Researcher: A proline, set where a loop gives way to a helix, marks this site on the hemophore-related protein of Nocardia pseudobrasiliensis. The binder is a nanobody.

Target: MISMRARFTRTVLTLGGLAAATTVLVSGTAAADSVDVMDAVFNADCNYNQVDLAMQGDPVAAVLRDQLPQEKKDELKAIMDTPLSDRQEKINAHRQQIEEKVRTDPEAAALINDPKMDQVREMFGRVAQNCAAQPK

Starting nanobody: QVQLQESGGGLVQPGGSLRLSCAASGSSISDKIMGWYRQAPGKQREPVAISFPGDLTLYAEPVKGRFTISRDNAQNKVYLQMNSLKPEDTAVYYCWLMSSTSTIVSWGQGTQVTVSS

Folding the sequences together gives this model.
Amino acid sequence: MISMRARFTRTVLTLGGLAAATTVLVSGTAAADSVDVMDAVFNADCNYNQVDLAMQGDPVAAVLRDQLPQEKKDELKAIMDTPLSDRQEKINAHRQQIEEKVRTDPEAAALINDPKMDQVREMFGRVAQNCAAQPK
Amino acid sequence: QVQLQESGGGLVQPGGSLRLSCAASGSSISDKIMGWYRQAPGKQREPVAISFPGDLTLYAEPVKGRFTISRDNAQNKVYLQMNSLKPEDTAVYYCWLMSSTSTIVSWGQGTQVTVSS
């Protein structure tokens, strides 16, 4: 069953792949360079409302934002509403959680290494660049 | 600068179909992210569908399984096939284009879709 789905990677990547990858990355990817996809957002001097507004203004982020489970939105809010000067411990904990997921889940590892994740990385880069202009 | 022109809207009964077209000029769409958003009266605009270069697509939850985005690089057009239309799909539909990683651009007045019995 799973190996058959892996051989149809186009289907996974075209309909659910970006949404699943965003969920994994927001749940916290934090290994090596690919884990740092959220790092630009986490290190921005923005709170959750600013990040959320910036995501709504980005056409890719807006679609993916609407598909995130509320639990994952709440997790992001807890990190981003921590003042930047105090945020490092939460950033580190998130990274460790993701390193474990990538280590133990072959599907997560495959998503992290998929070149199409460049679109997700670029999306989060735009969000991080634009969130400071948003109202707190 | 790229300019986009939407067409194909109209009045249709619930359960019907429409095909929207977005013609681009000023640049090739082949390496661009393109998509559709919609705005109903008195509501914030919302995303509908995204076409990435290649065959990767992404859909907002309310339209999954009913709408299909496609592109024709030779004609420099993007399409939105809308099936099983519902009254809540009534909106002005706008296409947009994003060059690589920097700027969304949306054009024109959009095209009105009205789903009403």

How do they meet?

Modeller: All structures and binding effects here are inferred by computation, not observed. Numbering runs sequentially along each chain, without an antibody scheme. The proline is target P59, touched by binder W96 and M98 in CDR3. The binder's CDR2 and framework cover the neighbouring V60, A62, V63, L64 and Q67, and its loops also reach K116, Q119 and R126. Each candidate is compared with the parent, the best design so far.

Researcher: What does L56F do in the binder's CDR2?

Modeller: The predicted effect is positive, and this becomes the parent. Leucine rests against target K116; phenylalanine keeps that contact and adds target F8, although binder L58 loses target V63. The broad ring probably offers more surface to the lysine's hydrocarbon stem.

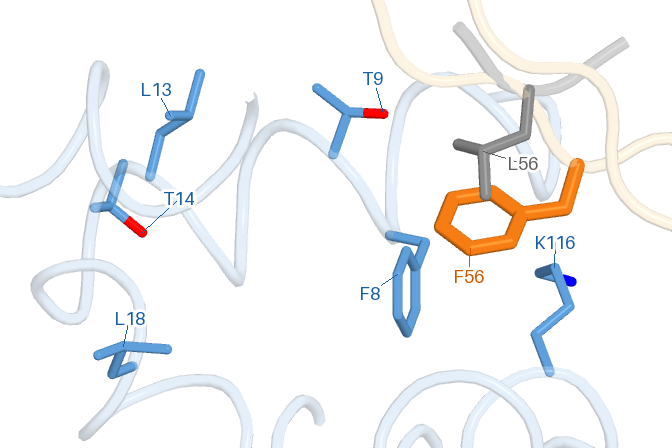
L56F near target F8 and K116, with the old side chain gray, the new one orange and target residues blue. Each close-up shows one of several predicted models, with close polar atoms joined by dashes; the text goes by what most predictions agree on, which may be fewer bonds.

Researcher: And D55G, next door?

Modeller: It is inferior by the score, so D55 stays. The aspartate only grazes target R5, yet with glycine the binder has no reliable placement. So faint a contact explains little; glycine may loosen the loop carrying F56.

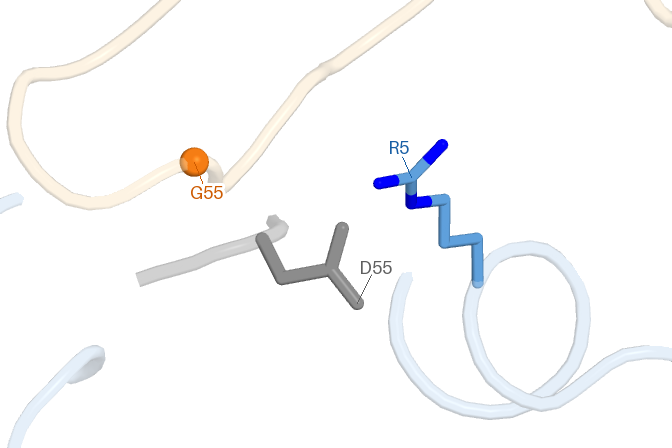
D55G beside target R5.

Researcher: What about M98Q with T103I, both in CDR3?

Modeller: The pair is predicted to bind more tightly, and both carry forward. Q98 gives up methionine's contact with target P59, keeps R126 and hydrogen-bonds to D58. Where threonine had no steady partner, I103 lies against target R126, Q129 and N130, polar residues whose carbon portions can accommodate a hydrophobic neighbour. The pose also shifts, bringing binder I33 onto target V60 and binder S100 into a hydrogen bond with target E122. This candidate alone cannot divide the credit.

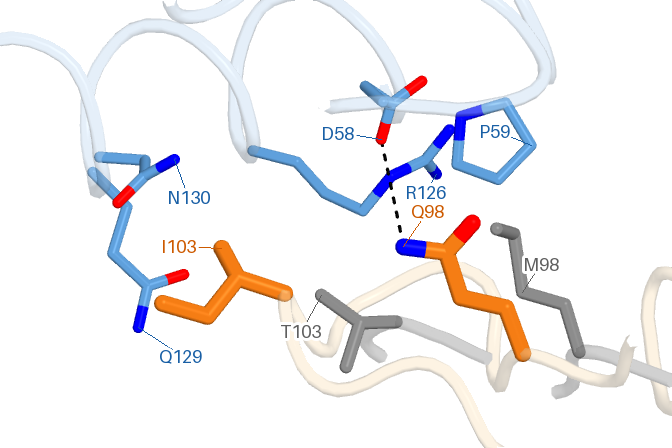
M98Q and T103I among target D58, P59, R126, Q129 and N130.

Researcher: How does P53L fare in CDR2?

Modeller: The predicted effect is negative, and the parent stands. Proline merely brushes target Q119, whereas leucine presses against it and adds a backbone hydrogen bond. The contacts don't explain the decline; perhaps proline's rigidity matters more to the loop.

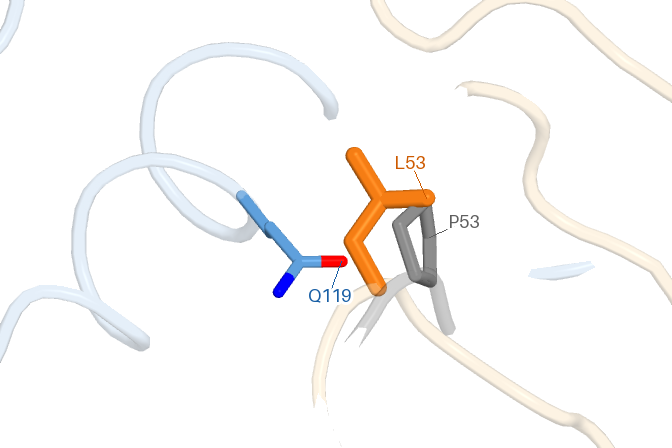
P53L beside target Q119.

Researcher: And I50L, also in CDR2?

Modeller: It is predicted to be severely damaging, so I50 remains. Isoleucine sits on target V60 and V63, while the leucine candidate finds no dependable pose. The two are isomers, which suggests that shape matters here, with isoleucine's branch near the backbone fitting the valines better.

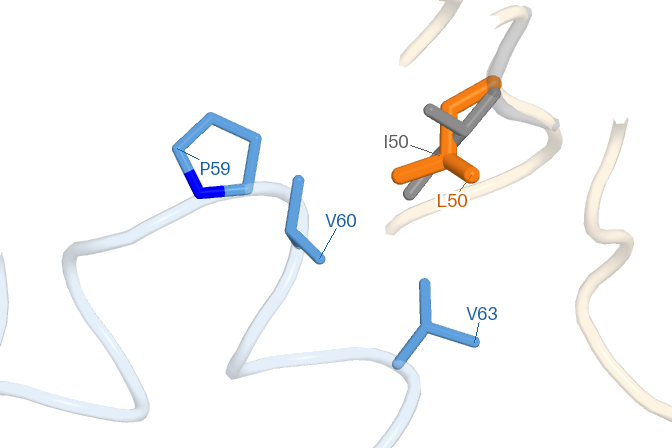
I50L overlaid on the parent's pose, with target P59, V60 and V63.

Researcher: What comes of L58V in CDR2, with S99H and S100G in CDR3?

Modeller: This candidate is predicted to bind more weakly and is set aside. L58 nestles against target V63 and L64, but the shorter valine only skims V63 and L13. Position 99 stays at the fringe of target R126. G100 keeps the backbone hydrogen bond to R126 while losing serine's contacts with E122. Reduced hydrophobic cover is a plausible cause, though no substitution is isolated.

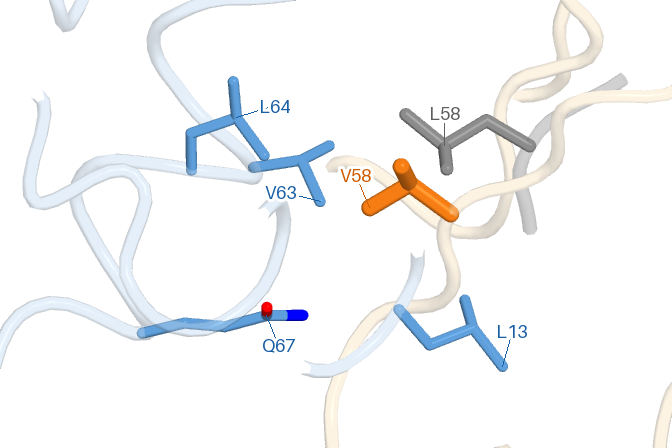
L58V near target L13, V63, L64 and Q67.

Researcher: Suppose Y59W in CDR2 comes with S100Y and I103P?

Modeller: The result is far inferior by the score, and none is kept. In the parent, binder Y59 hydrogen-bonds through its backbone to target Q67, S100 engages E122 and R126, and I103 covers R126, Q129 and N130. The candidate cannot be placed with confidence. Larger rings might crowd the interface, or proline might distort CDR3.

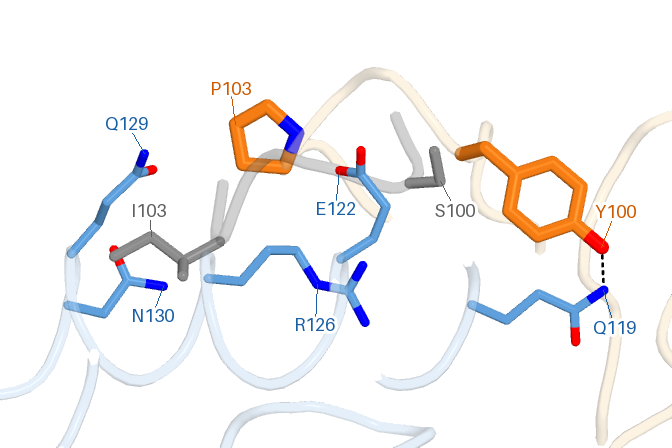
S100Y and I103P with target Q119, E122, R126, Q129 and N130.

Researcher: What about tyrosines in both loops, F52Y and I103Y?

Modeller: The predicted effect is strongly negative, leaving the parent unchanged. F52 touches target V60 and Q119, and I103 lies along the helix bearing R126; with the tyrosines, the binding pose becomes uncertain. Either the added hydroxyl at 52 or the ring at 103 may demand too much room.

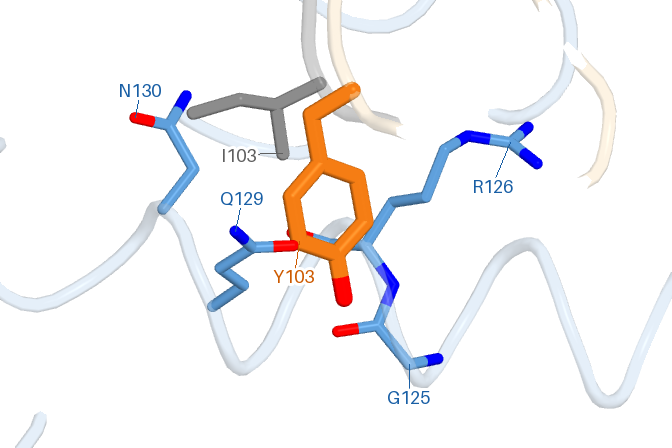
I103Y overlaid on the parent's pose, with target G125, R126, Q129 and N130.

Researcher: What does reversing one substitution, Q98M, do?

Modeller: It is predicted to be tolerated, about level with the parent, so Q98 stays. Methionine trades the hydrogen bond to target D58 for contact with P59 and still touches R126, while binder I103 loses target Q129. Polar and hydrophobic options seem equivalent here, which points to T103I as the main source of the earlier gain.

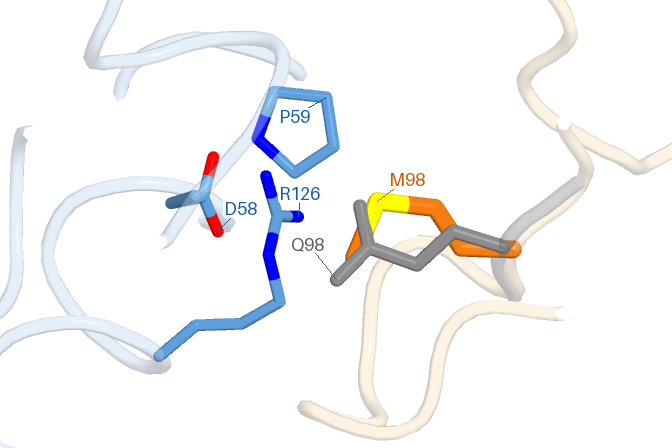
Q98M with target D58, P59 and R126.

Researcher: And F52G, which removes a CDR2 side chain?

Modeller: It is superior by the score and becomes the parent. The contacts of F52 with target V60 and Q119 vanish, and glycine makes no lasting replacement. However, binder F56 now reaches target V60, binder Y59 meets target R5, and binder K64 hydrogen-bonds to target Q67. The ring may have kept its neighbours from settling onto the surface.

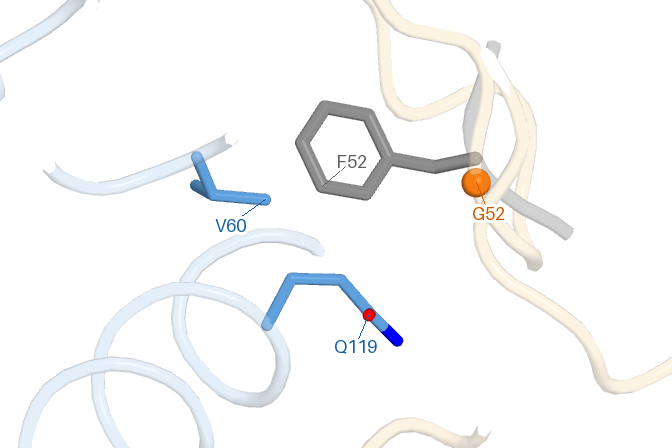
F52G near target V60 and Q119.

Researcher: How do D55A, S100K and I103N do together?

Modeller: They are predicted to be very damaging and are dropped. Position 55 remains marginal to target K116. K100 replaces serine's hydrogen bond to target E122 with a salt bridge and keeps the backbone bond to R126. N103 touches only target N130, losing R126 and Q129. An exposed salt bridge often gains little over contact with water, and may not repay the lost isoleucine, though the effects are entangled.

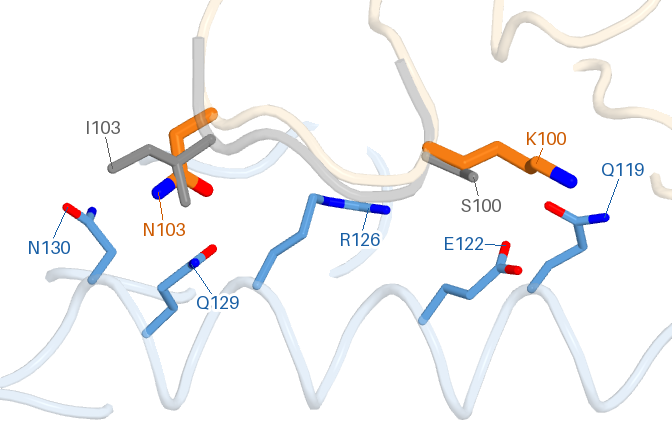
S100K and I103N with target Q119, E122, R126, Q129 and N130.

Researcher: What about D55L with S99R?

Modeller: That candidate is inferior by the score, so neither stays. Before and after, binder positions 55 and 99 only skirt target K116 and R126, respectively. Elsewhere, binder F56 exchanges target F8 for L18, and binder Y59 loses target R5. Removing a negative charge and adding a positive one near basic residues could be unfavorable, but the contacts leave the cause open.

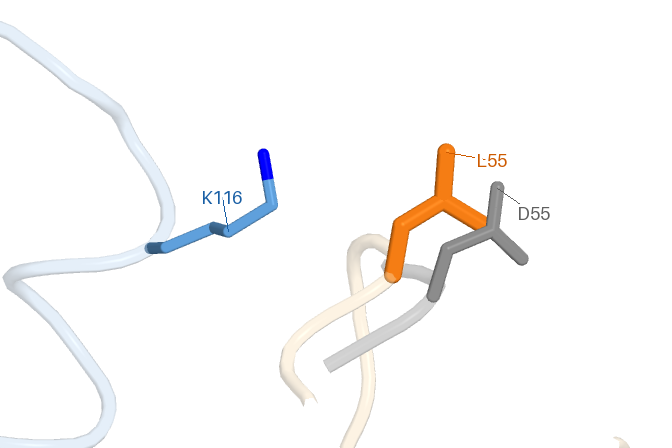
D55L beside target K116.

Researcher: And leucine in both loops, F56L with I103L?

Modeller: The pair is predicted to bind much more weakly, and the parent holds. L56 retains target K116 and Q119 but loses F8 and V60, while L103 keeps isoleucine's partners. Binder P53 gains a backbone hydrogen bond to target Q119, but binder L58, Y59 and Q98 lose their links to target V63, R5 and D58, respectively. Given the earlier L56F result, the missing ring is a likely contributor, without clearing I103L.

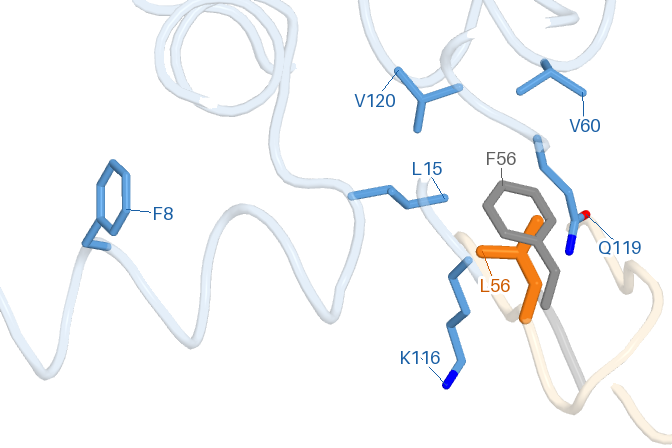
F56L among target F8, L15, V60, K116, Q119 and V120.

Researcher: What does S100P do by itself?

Modeller: The predicted effect is neutral, and S100 remains for now. Proline cannot make serine's hydrogen bond to target E122, but still lies against that residue and keeps the backbone bond to R126. The hydroxyl appears dispensable, at least when proline replaces it.

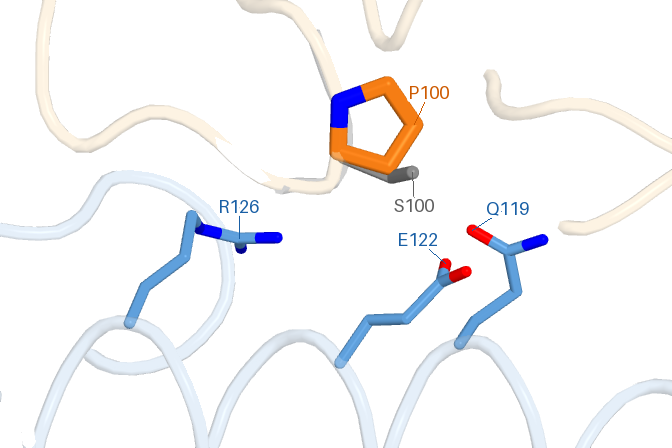
S100P with target Q119, E122 and R126.

Researcher: And S100P combined with I33L in CDR1 and V105I in CDR3?

Modeller: That combination is predicted to be advantageous, and all three carry forward. L33 keeps target V60, the larger I105 keeps target P59, and P100 behaves as it did alone. Binder I50 moves from target V63 to P59, and binder Q98 loses its bond to target D58. Since S100P alone is neutral, a closer hydrophobic fit around P59 and V60 may be responsible, though neither of the other substitutions is isolated.

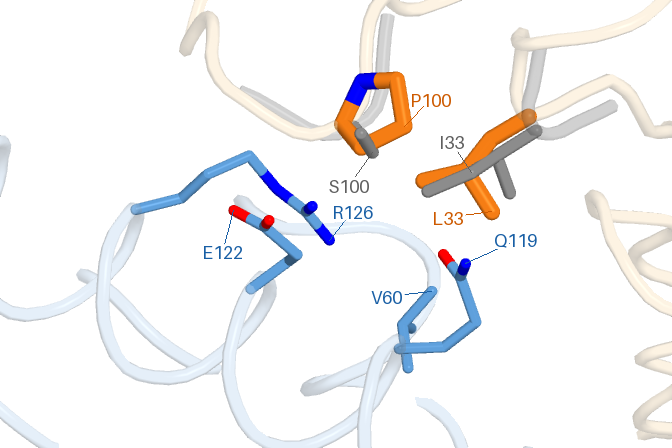
S100P and I33L with target V60, Q119, E122 and R126.

Researcher: What follows from F56I, S102G and I105L?

Modeller: The predicted effect is heavily negative, and they are discarded. In the parent, F56 spans target V60, K116 and Q119, S102 lightly touches R126, and I105 rests on P59. No trustworthy pose emerges for the candidate. Losing the ring fits the earlier pattern, but a looser CDR3 or a poorer fit at 105 could also contribute.

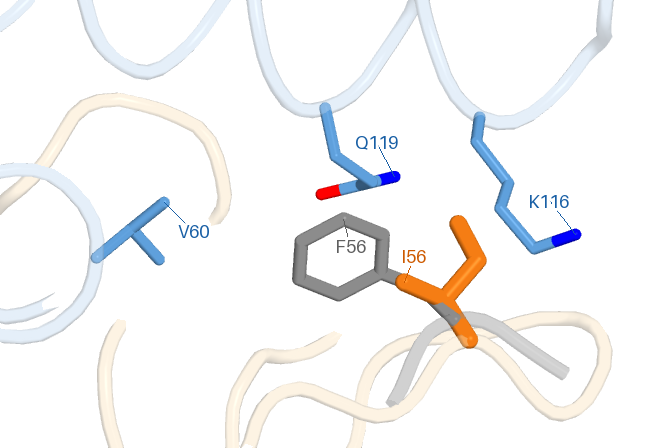
F56I overlaid on the parent's pose, with target V60, K116 and Q119.

Researcher: Which design is best overall?

Modeller: The one carrying I33L, F52G, L56F, M98Q, S100P, T103I and V105I. It is far superior to the start by the score, with a confidently predicted interface.

Final nanobody: QVQLQESGGGLVQPGGSLRLSCAASGSSISDKLMGWYRQAPGKQREPVAISGPGDFTLYAEPVKGRFTISRDNAQNKVYLQMNSLKPEDTAVYYCWLQSPTSIIISWGQGTQVTVSS

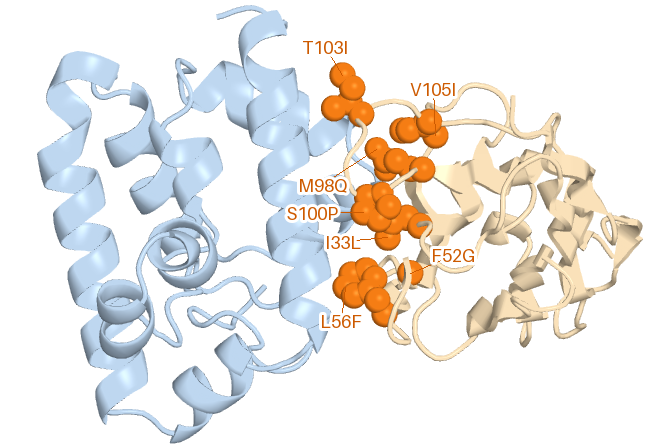
The final complex, target pale blue and binder pale orange, with side chains that differ from the start as orange spheres.

Researcher: What does this target want from a binder?

Modeller: The predictions favor close hydrophobic cover over target P59, V60, V63 and L64. Binder Y37, I50, W96 and I105 surround the proline, while L33, P47, I50 and L58 cover the rest. They also favor phenylalanine at binder 56, bridging target V60, K116 and Q119, with glycine leaving room at 52. Isoleucine at 103 suits target R126, Q129 and N130. Position 100 accepts serine or proline, each with a backbone bond to R126, and 98 accepts glutamine or methionine.

They disfavor leucine at binder 50, 53 or 56, and glycine at 55. Replacing I103 or shortening L58 also looks risky, although that evidence comes from combined substitutions. Overall, the predictions favor side chains shaped to the surface, and an added hydrogen bond or salt bridge does not by itself signal a better design.